# Substitutions in a minibinder against 2,5-didehydrogluconate reductase

A proline near the N-terminus of the target, 2,5-didehydrogluconate reductase from Actinomycetota, lies directly beneath the second helix of this 75-residue minibinder. All structures and binding effects here are model predictions, so experiments could tell a different story.

Target sequence: MMDIPPLGLGTWPLTGPDATRAVLSGIEAGYRLVDTATIYDNEDAVGVALAECGLPREELFVTTKLRGSDHVSGDIRGAVERSLKNLGLDRLDLFLIHWPLPRHDRYVAAFEAMLACRDAGLVRYVGVSNFLETHLRRVVTETGEAPAVNQIQMDPSLARLPVRRANDELGVLTQSWSPLGRGDVLGASVVTDIARRLDHTPAQVVLAWHFAHSVVPVARSANPARQAENLAALDVRLTAADVDALNRLDRGESAARDVETEEHY

Starting binder: MTPEEIERIYDVLVVDFEPAIRQGRPLNPAAFRQRALFLATVYRWRRERHGEEPPPLPDDEAIERLRQRVLEAFR

Modelled complex:
């Protein structure tokens, strides 16, 4: 886990040749973490890109996610094997429970079955997505293991302090989805002022804010110029004052999806 | 890593762990290690982007030295 790429290439909502092209151009730009999910219906197209990119398998970090229907049915091993077949891989780097689905009360059993898949050599790391503190602590208490990763909705206006604190306390790496928000964060004056001062883009400033918090953002883009721009966020050097100013954009948890009730299958 | 890069990582780690230390919570060694390695990974990737040879990640002894320095910052 310790040498995970610091920026991921998200693949939602691309399918077919568009997904293949986007992943190939991302790898060419320097991305090494490719993030997909069973529910995206693009694992086969991602797999084509992985086979064609010309890099050794060990240089790539491939993430996919257990969809809600397989989570609830309990067919965890079958879900992993189908993802491996679709991707053309012998082993995943990271497999995530996509949503906790607390109403069904199966996420502990799903996590245990995923640990068994790891022990069988099908997955290197087992993690979760959209888990809150109560879900995380129950997994740790009942299984004796912490997830390697918790991938959560996060941007400067939705900094997720309670769940990030829980992740940190449990040794769980935070990954962020929708790391650039829905557009209004990029236009905020604090973001544009810092970007202008540092001669960087607003997107680069926001991605660097994730890095400053030791969070791995998963950014979606099919555009090669945007992919390169996002990766160049690694060059941004925010001061402590810059990070403090960006932190003040946080509006608290009300903008987050309600993962206690949100269901996807 | 250069001494300058190590100092930048130290500065970030102080900010990251200040709330827990000020509240008297234990500084979890695993959580600290994960954050230190993440920051070091960013510097490795930055070097590669500029055509430079990436340094090895810090070993456990180096990480523990950083952890003790962070704790001392709030003594």
């Amino acid at each position: 886990m310790m040498d995970i790429p610091p920026l991921g290439l998200g693949t939602w909502p691309l399918t077919g040749p568009d997904a293949t092209r986007a992943v190939l151009s991302g790898i060419e730009a320097g991305y090494r973490l490719v993030d997909t999910a069973t529910i995206y219906d693009n694992e086969d197209a991602v797999g084509v890109a992985l086979a064609e990119c010309g890099l050794p398998r060990e240089e790539l970090f491939v993430t996919t996610k257990l969809r809600g229907s397989d989570h609830v049915s309990g067919d965890i091993r079958g879900a992993v094997e189908r993802s491996l077949k679709n991707l053309g891989l012998d082993r995943l780097d990271l497999f995530l429970i996509h949503w906790p689905l607390p109403r069904h009360d199966r996420y502990v059993a799903a996590f245990e079955a995923m640990l068994a898949c790891r022990d069988a050599g099908l997955v290197r790391y087992v993690g979760v997505s959209n888990f809150l503190e109560t879900h995380l602590r129950r997994v740790v208490t009942e299984t004796g293991e912490a997830p390697a990763v918790n991938q959560i909705q996060m941007d400067p206006s939705l900094a997720r302090l309670p769940v990030r604190r829980a992740n940190d306390e449990l040794g769980v790496l935070t990954q962020s989805w929708s790391p650039l928000g829905r557009g209004d964060v990029l236009g905020a004056s604090v973001v544009t002022d810092i970007a202008r001062r540092l001669d960087h883009t607003p997107a680069q400033v926001v991605l660097a804010w994730h890095f400053a918090h030791s969070v791995v953002p998963v950014a979606r883009s099919a555009n090669p110029a945007r992919q390169a721009e996002n990766l160049a966020a690694l060059d941004v050097r925010l001061t402590a004052a810059d990070v403090d100013a960006l932190n003040r954009l946080d509006r608290g948890e009300s903008a987050a999806r309600d993962v206690e009730t949100e269901e996807h299958y | 890593m250069t001494p300058e890069e190590i100092e930048r990582i130290y500065d970030v780690l102080v900010v990251d762990f200040e709330p827990a230390i000020r509240q008297g919570r234990p500084l979890n060694p695993a959580a600290f290690r994960q954050r230190a390695l993440f920051l070091a990974t960013v510097y490795r990737w930055r070097r590669e982007r500029h055509g430079e040879e990436p340094p090895p990640l810090p070993d456990d002894e180096a990480i523990e030295r950083l952890r003790q320095r962070v704790l001392e910052a709030f003594r």

Each step is compared with the parent sequence, meaning the best design up to that point.

## Step 1: Position 45

The substitution is tryptophan 45 to glutamate, in the binder's second helix. The tryptophan rests against the target's Pro5, Pro6, Arg32 and Leu234.

Once glutamate is introduced, predicted binding becomes weaker, so the parent stays. Glu45 finds no lasting contact, and the binder docks differently. A small, charged side chain probably cannot replace a broad ring on this largely nonpolar patch.

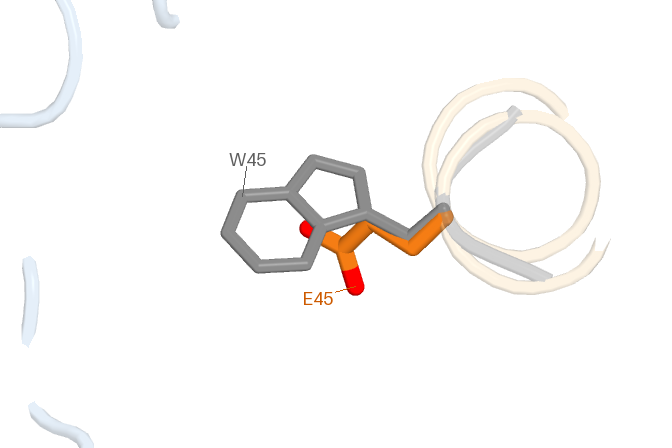
Tryptophan 45 to glutamate, with the old binder overlaid on the new pose and no target residue near enough to draw; close-ups show old side chains gray, new ones orange and target residues blue. Here and below, any dashes link polar atoms that lie close in one sampled model; only those that persist from model to model count as bonds in the text.

## Step 2: Positions 39 and 49

Leucine 39 to isoleucine comes with arginine 49 to phenylalanine, both in the second helix. Leu39 grazes the target's Phe211 and Ser214, while Arg49 lies against Ala232 and Leu234 and forms a salt bridge with Asp235.

What this pair does to predicted binding is weaken it, and neither is kept. Ile39 has no stable contact, Phe49 merely leans on Asp235, and polar contacts elsewhere reshuffle. Losing the Asp235 salt bridge is a plausible cost, though either substitution could be responsible.

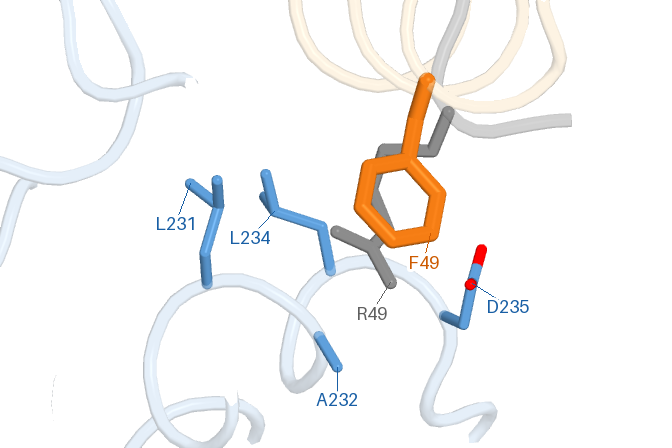
Arginine 49 to phenylalanine, with target Leu231, Ala232, Leu234 and Asp235.

## Step 3: Position 45

Next is tryptophan 45 to aspartate, replacing the ring that covers the target's Pro5, Pro6, Arg32 and Leu234.

Carrying aspartate, the binder is predicted to bind less well than the parent, which stays. As with glutamate, the side chain has no steady partner and the pose changes. Both results suggest that this patch needs nonpolar bulk, despite the positive charge on Arg32.

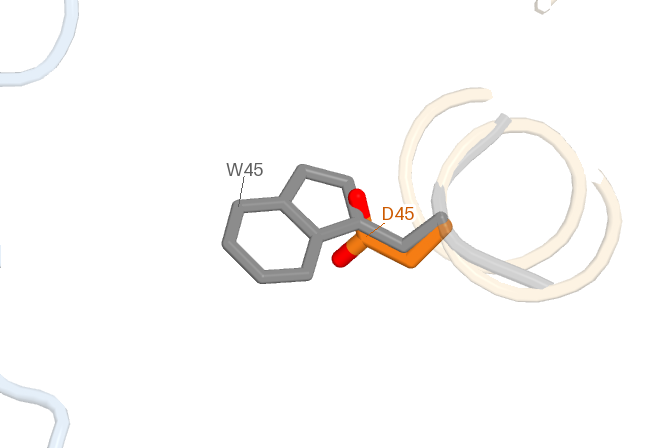
Tryptophan 45 to aspartate, with the old binder overlaid on the new pose and no target residue near enough to draw.

## Step 4: Positions 8 and 25

Arginine 8 to valine, in the first helix, accompanies arginine 25 to histidine, in the following loop. Arg8 sits near the target's Arg237, and Arg25 sits near Arg165 while forming a salt bridge with Glu169.

If both are made, the binder is expected to bind better, and this becomes the parent. Val8 only brushes Leu238, and His25 has no firm contact. However, the first helix now engages the target: binder Val12 meets Ala212, Val15 meets Ala240, and Asp16 hydrogen-bonds to His213. Reduced repulsion between arginines may let it settle, though neither substitution can be credited alone.

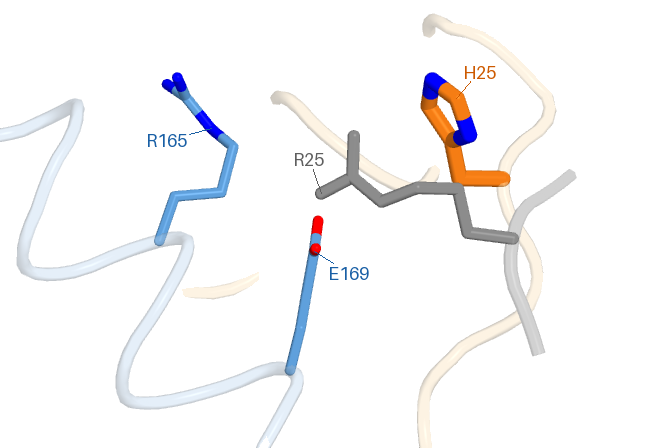
Arginine 25 to histidine, with target Arg165 and Glu169.

## Step 5: Positions 35 and 38

Arginine 35 and phenylalanine 38, in the second helix, both change to tryptophan. Arg35 forms a salt bridge with the target's Asp168, touches Ser214 and lies near Arg164. Phe38 nestles among Pro6, Phe211, Ser214, Val215 and Val216.

In this model, the pair appears to leave the binder far worse at binding, and it is discarded. No reliable pose emerges, so new contacts cannot be read. Crowding and the loss of a positive charge are both possible causes.

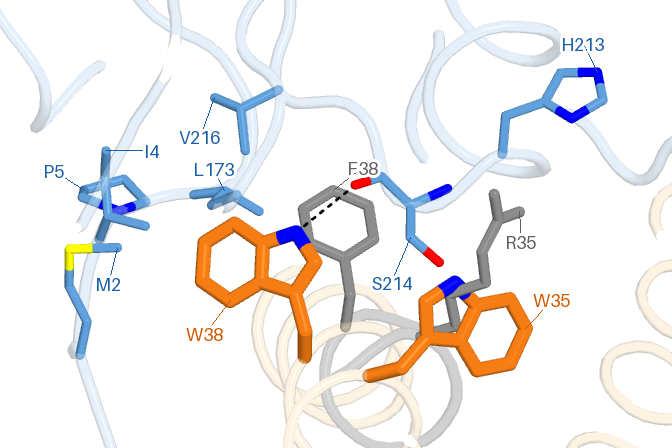
Arginine 35 and phenylalanine 38 to tryptophan, with target Met2, Ile4, Pro5, Leu173, His213, Ser214 and Val216.

## Step 6: Position 20

Alanine 20 to arginine replaces a first-helix residue that has no consistent target contact.

Predicted binding strength for this variant seems about level with the parent, which is retained. Arg20 does reach the target's Asp168 and forms a salt bridge. The attraction may be offset by the cost of shedding water and restraining a flexible side chain.

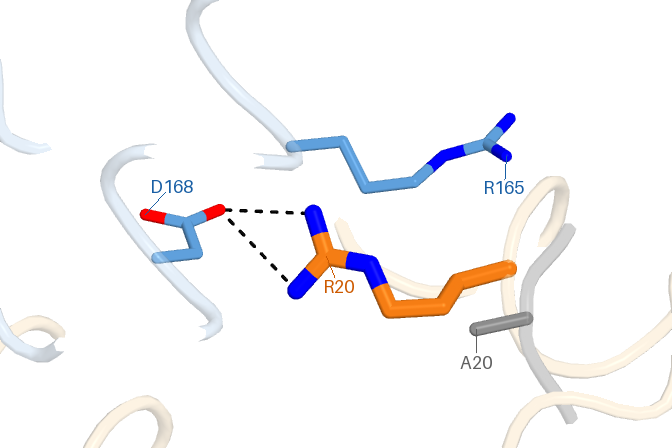
Alanine 20 to arginine, with target Arg165 and Asp168.

## Step 7: Position 46

The substitution is arginine 46 to lysine, in the second helix. Arg46 hydrogen-bonds to the backbone of the target's Leu234 and Val236, and lies against Asp235 and the similarly charged Arg237.

Once lysine is in place, modelled binding becomes much weaker, so arginine stays. Lys46 remains near Arg237 without the hydrogen bonds. The pose shifts, and although binder Arg44 and Leu57 reach target Asp3, the first-helix contacts from step 4 disappear. Arginine's branched guanidinium group probably bridges the backbone carbonyls in a way that lysine's single amine cannot.

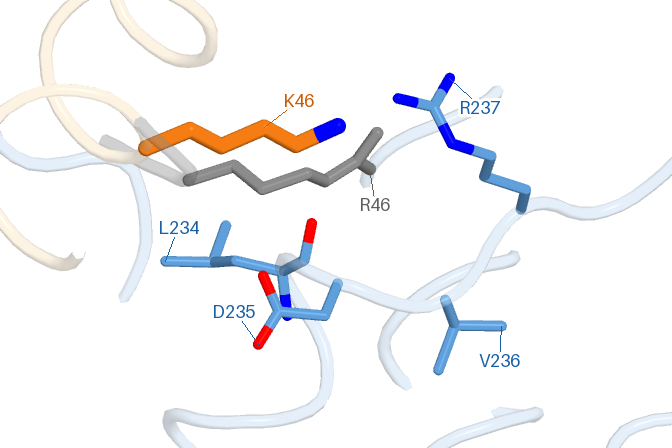
Arginine 46 to lysine, with target Leu234, Asp235, Val236 and Arg237.

## Step 8: Position 37

Leucine 37 to serine shrinks a second-helix side chain that touches the target's Met1.

What serine does to computed binding is leave it much as it is, and the parent stands. Ser37 still touches Met1. Chain termini are often mobile, so this contact may contribute little with either residue.

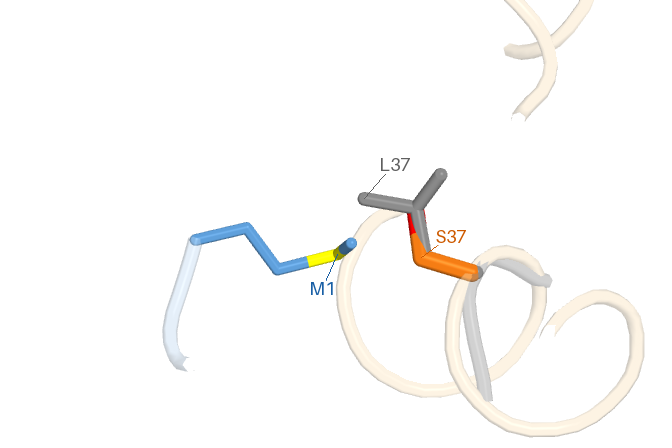
Leucine 37 to serine, with target Met1.

## Step 9: Position 12

Valine 12 to leucine lengthens a first-helix side chain that rests on the target's Ala212.

Carrying leucine, the binder shows improved predicted binding and becomes the parent. Leu12 keeps Ala212 and also reaches Val243, while binder Gln34 loses a hydrogen bond to the target's Val172 backbone. Leucine likely fills this nonpolar space better, and it also suits helices better than valine does.

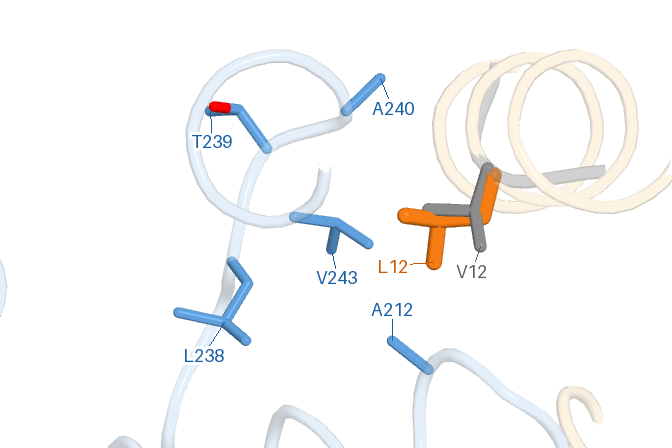
Valine 12 to leucine, with target Ala212, Leu238, Thr239, Ala240 and Val243.

## Step 10: Positions 5 and 35

Glutamate 5 to methionine, in the first helix, is paired with arginine 35 to valine. Glu5 has only a glancing contact with the target's Arg237, whereas Arg35 pairs with Asp168 and sits against Ser214.

If these are made, the binder is expected to bind far worse, so neither is kept. Met5 has no regular partner, and Val35 scarcely reaches Ser214. Binder Asp16 also loses Arg164 and His213, and Ala31 loses Asp168. The missing charge at position 35 is the likelier cause, but it is not tested alone.

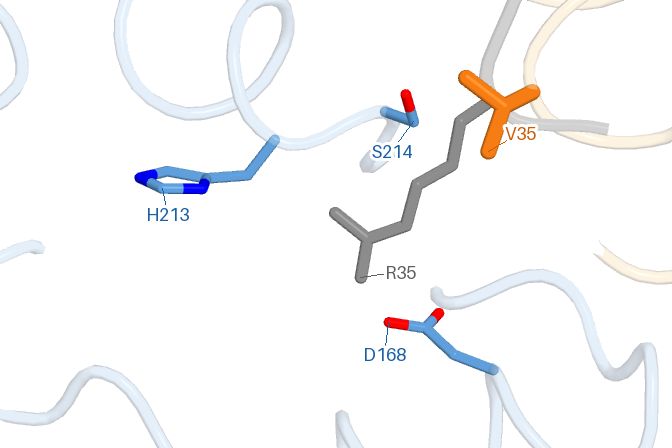
Arginine 35 to valine, with target Asp168, His213 and Ser214.

## Step 11: Positions 8 and 46

Valine 8 to isoleucine comes with arginine 46 to leucine. Val8 skims the target's Leu238, and Arg46 holds the backbone of Leu234 and Val236.

In this model, the pair appears to leave the binder worse at binding, and the parent stays. Ile8 makes no stable contact, Leu46 touches only Asp235, and binder Val42 leaves Phe211, though Val15 and Gln34 gain contacts. Losing the backbone hydrogen bonds probably hurts, as with lysine. The contacts do not clearly explain why this drop is smaller.

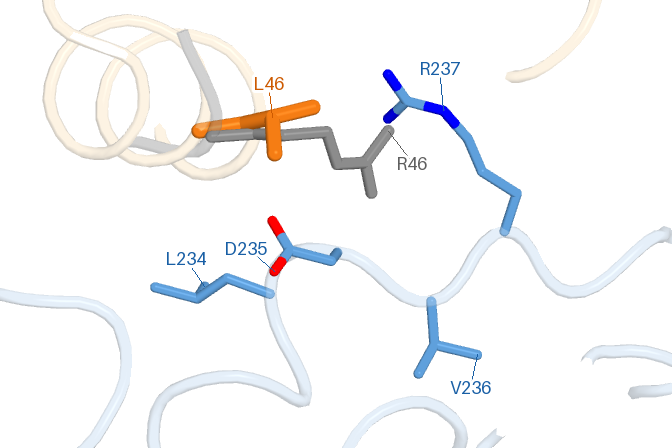
Arginine 46 to leucine, with target Leu234, Asp235, Val236 and Arg237.

## Step 12: Positions 39 and 49

Here leucine 39 to tyrosine joins arginine 49 to aspartate. Leu39 now sits on the target's Ala212, and Arg49 still spans Ala232, Leu234 and Asp235.

Predicted binding strength seems far lower than for the parent, and both are dropped. The model finds no trustworthy pose. Asp49 could repel Asp235, and Tyr39 could be too bulky, but their effects cannot be separated.

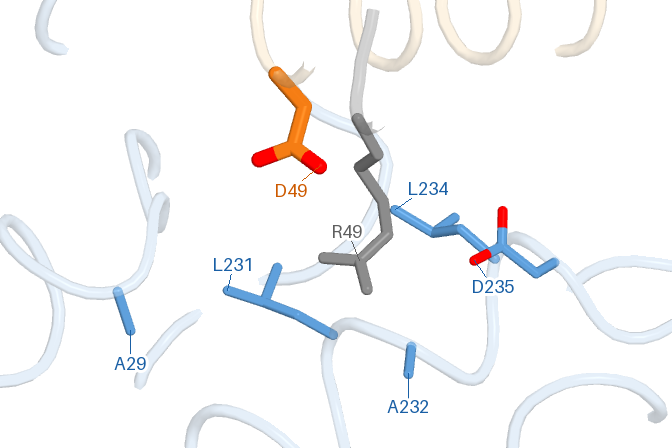
Arginine 49 to aspartate, with target Ala29, Leu231, Ala232, Leu234 and Asp235.

## Step 13: Position 34

Glutamine 34 to arginine changes a second-helix residue lying against the target's Leu173.

Once arginine is introduced, predicted binding is neither clearly tighter nor weaker, so glutamine remains. Arg34 hydrogen-bonds to the Asp168 backbone and touches Gly171. Meanwhile, binder Leu12 loses Ala212 and Asp16 loses its salt bridge with Arg164, so gains and losses may cancel.

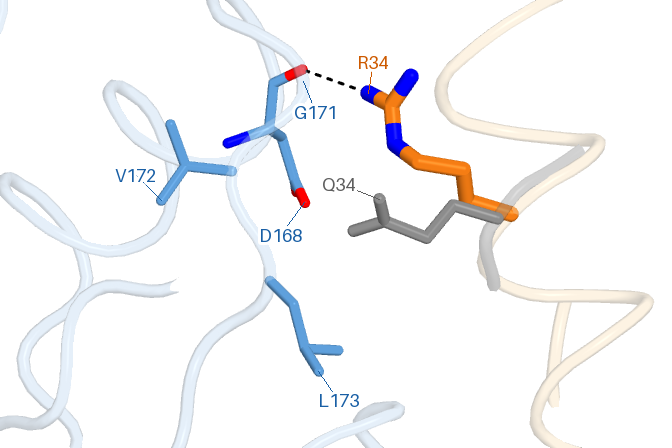
Glutamine 34 to arginine, with target Asp168, Gly171, Val172 and Leu173.

## Step 14: Position 35

The substitution is arginine 35 to lysine. Arg35 pairs with the target's Asp168, contacts Ser214 and lies close to the positive Arg164.

What lysine does to predicted binding is strengthen it, giving a new parent. Lys35 retains the salt bridge and Ser214 contacts, hydrogen-bonds to the His213 backbone and no longer sits close to Arg164. Binder Val15 gains Val243 and His25 hydrogen-bonds to Glu169, although Asp16 approaches the like-charged Asp168. The slimmer amine seems to supply the charge that tryptophan and valine lack, with less repulsion than arginine.

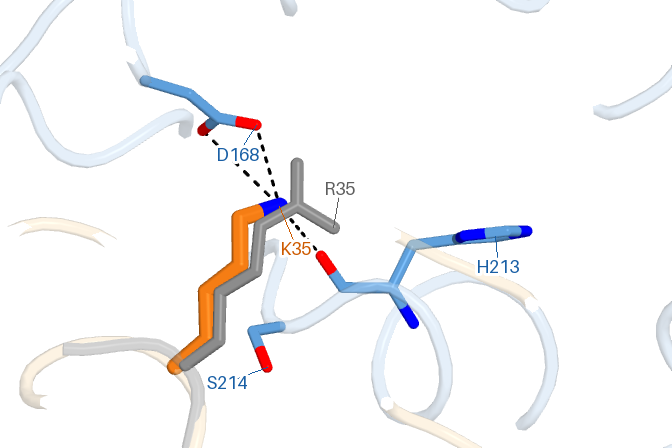
Arginine 35 to lysine, with target Asp168, His213 and Ser214.

## Step 15: Position 38

Phenylalanine 38 to methionine removes the ring seated among the target's Pro6, Phe211, Ser214, Val215 and Val216.

Carrying methionine, the binder is essentially unchanged in predicted binding, and phenylalanine stays. Met38 keeps Pro6 and Ser214, trading the others for Met1, Ile4 and Leu173. A flexible nonpolar chain apparently finds comparable packing.

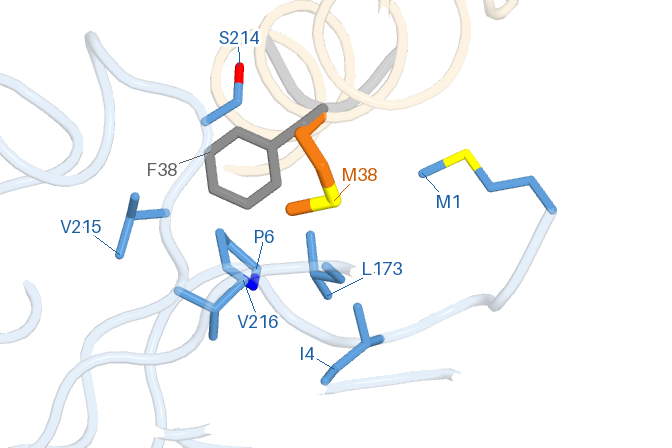
Phenylalanine 38 to methionine, with target Met1, Ile4, Pro6, Leu173, Ser214, Val215 and Val216.

## The best design and what the target wants

The best design comes from step 14 and carries Val8, Leu12, His25 and Lys35. It is predicted to bind far better than the starting binder, with a confidently modelled interface.

Final binder: MTPEEIEVIYDLLVVDFEPAIRQGHPLNPAAFRQKALFLATVYRWRRERHGEEPPPLPDDEAIERLRQRVLEAFR

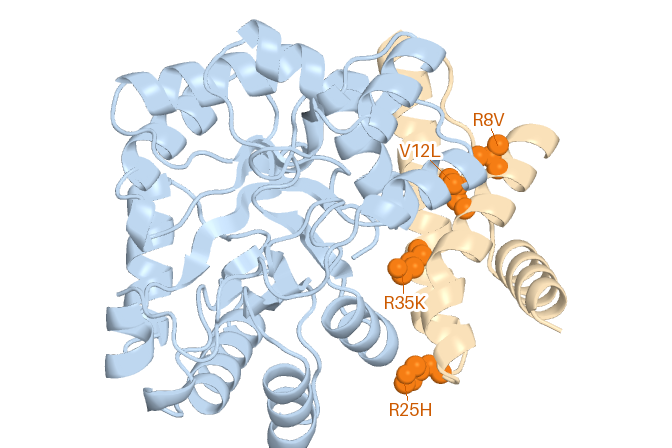
The final complex, with the target pale blue, the binder pale orange and side chains that differ from the start as orange spheres.

The predictions favor a second helix anchored by binder Trp45 on the target's Pro5, Pro6 and Leu234, and by Arg46 on the Leu234 and Val236 backbone. Position 38 accepts phenylalanine or methionine, and position 35 prefers lysine beside target Asp168. Binder Arg49 is worth keeping opposite Asp235, although that evidence comes from paired substitutions.

On the first helix, they favor nonpolar packing by Leu12 and Val15 around the target's Ala212, Ala240 and Val243, with binder Asp16 meeting Arg164 and His213. Changes at positions 20, 34 and 37 make little difference.

The models argue against acidic residues at position 45 and lysine at 46. Less directly, they disfavor leucine at 46, uncharged residues at 35, and keeping both Arg8 and Arg25 facing the target's own arginines.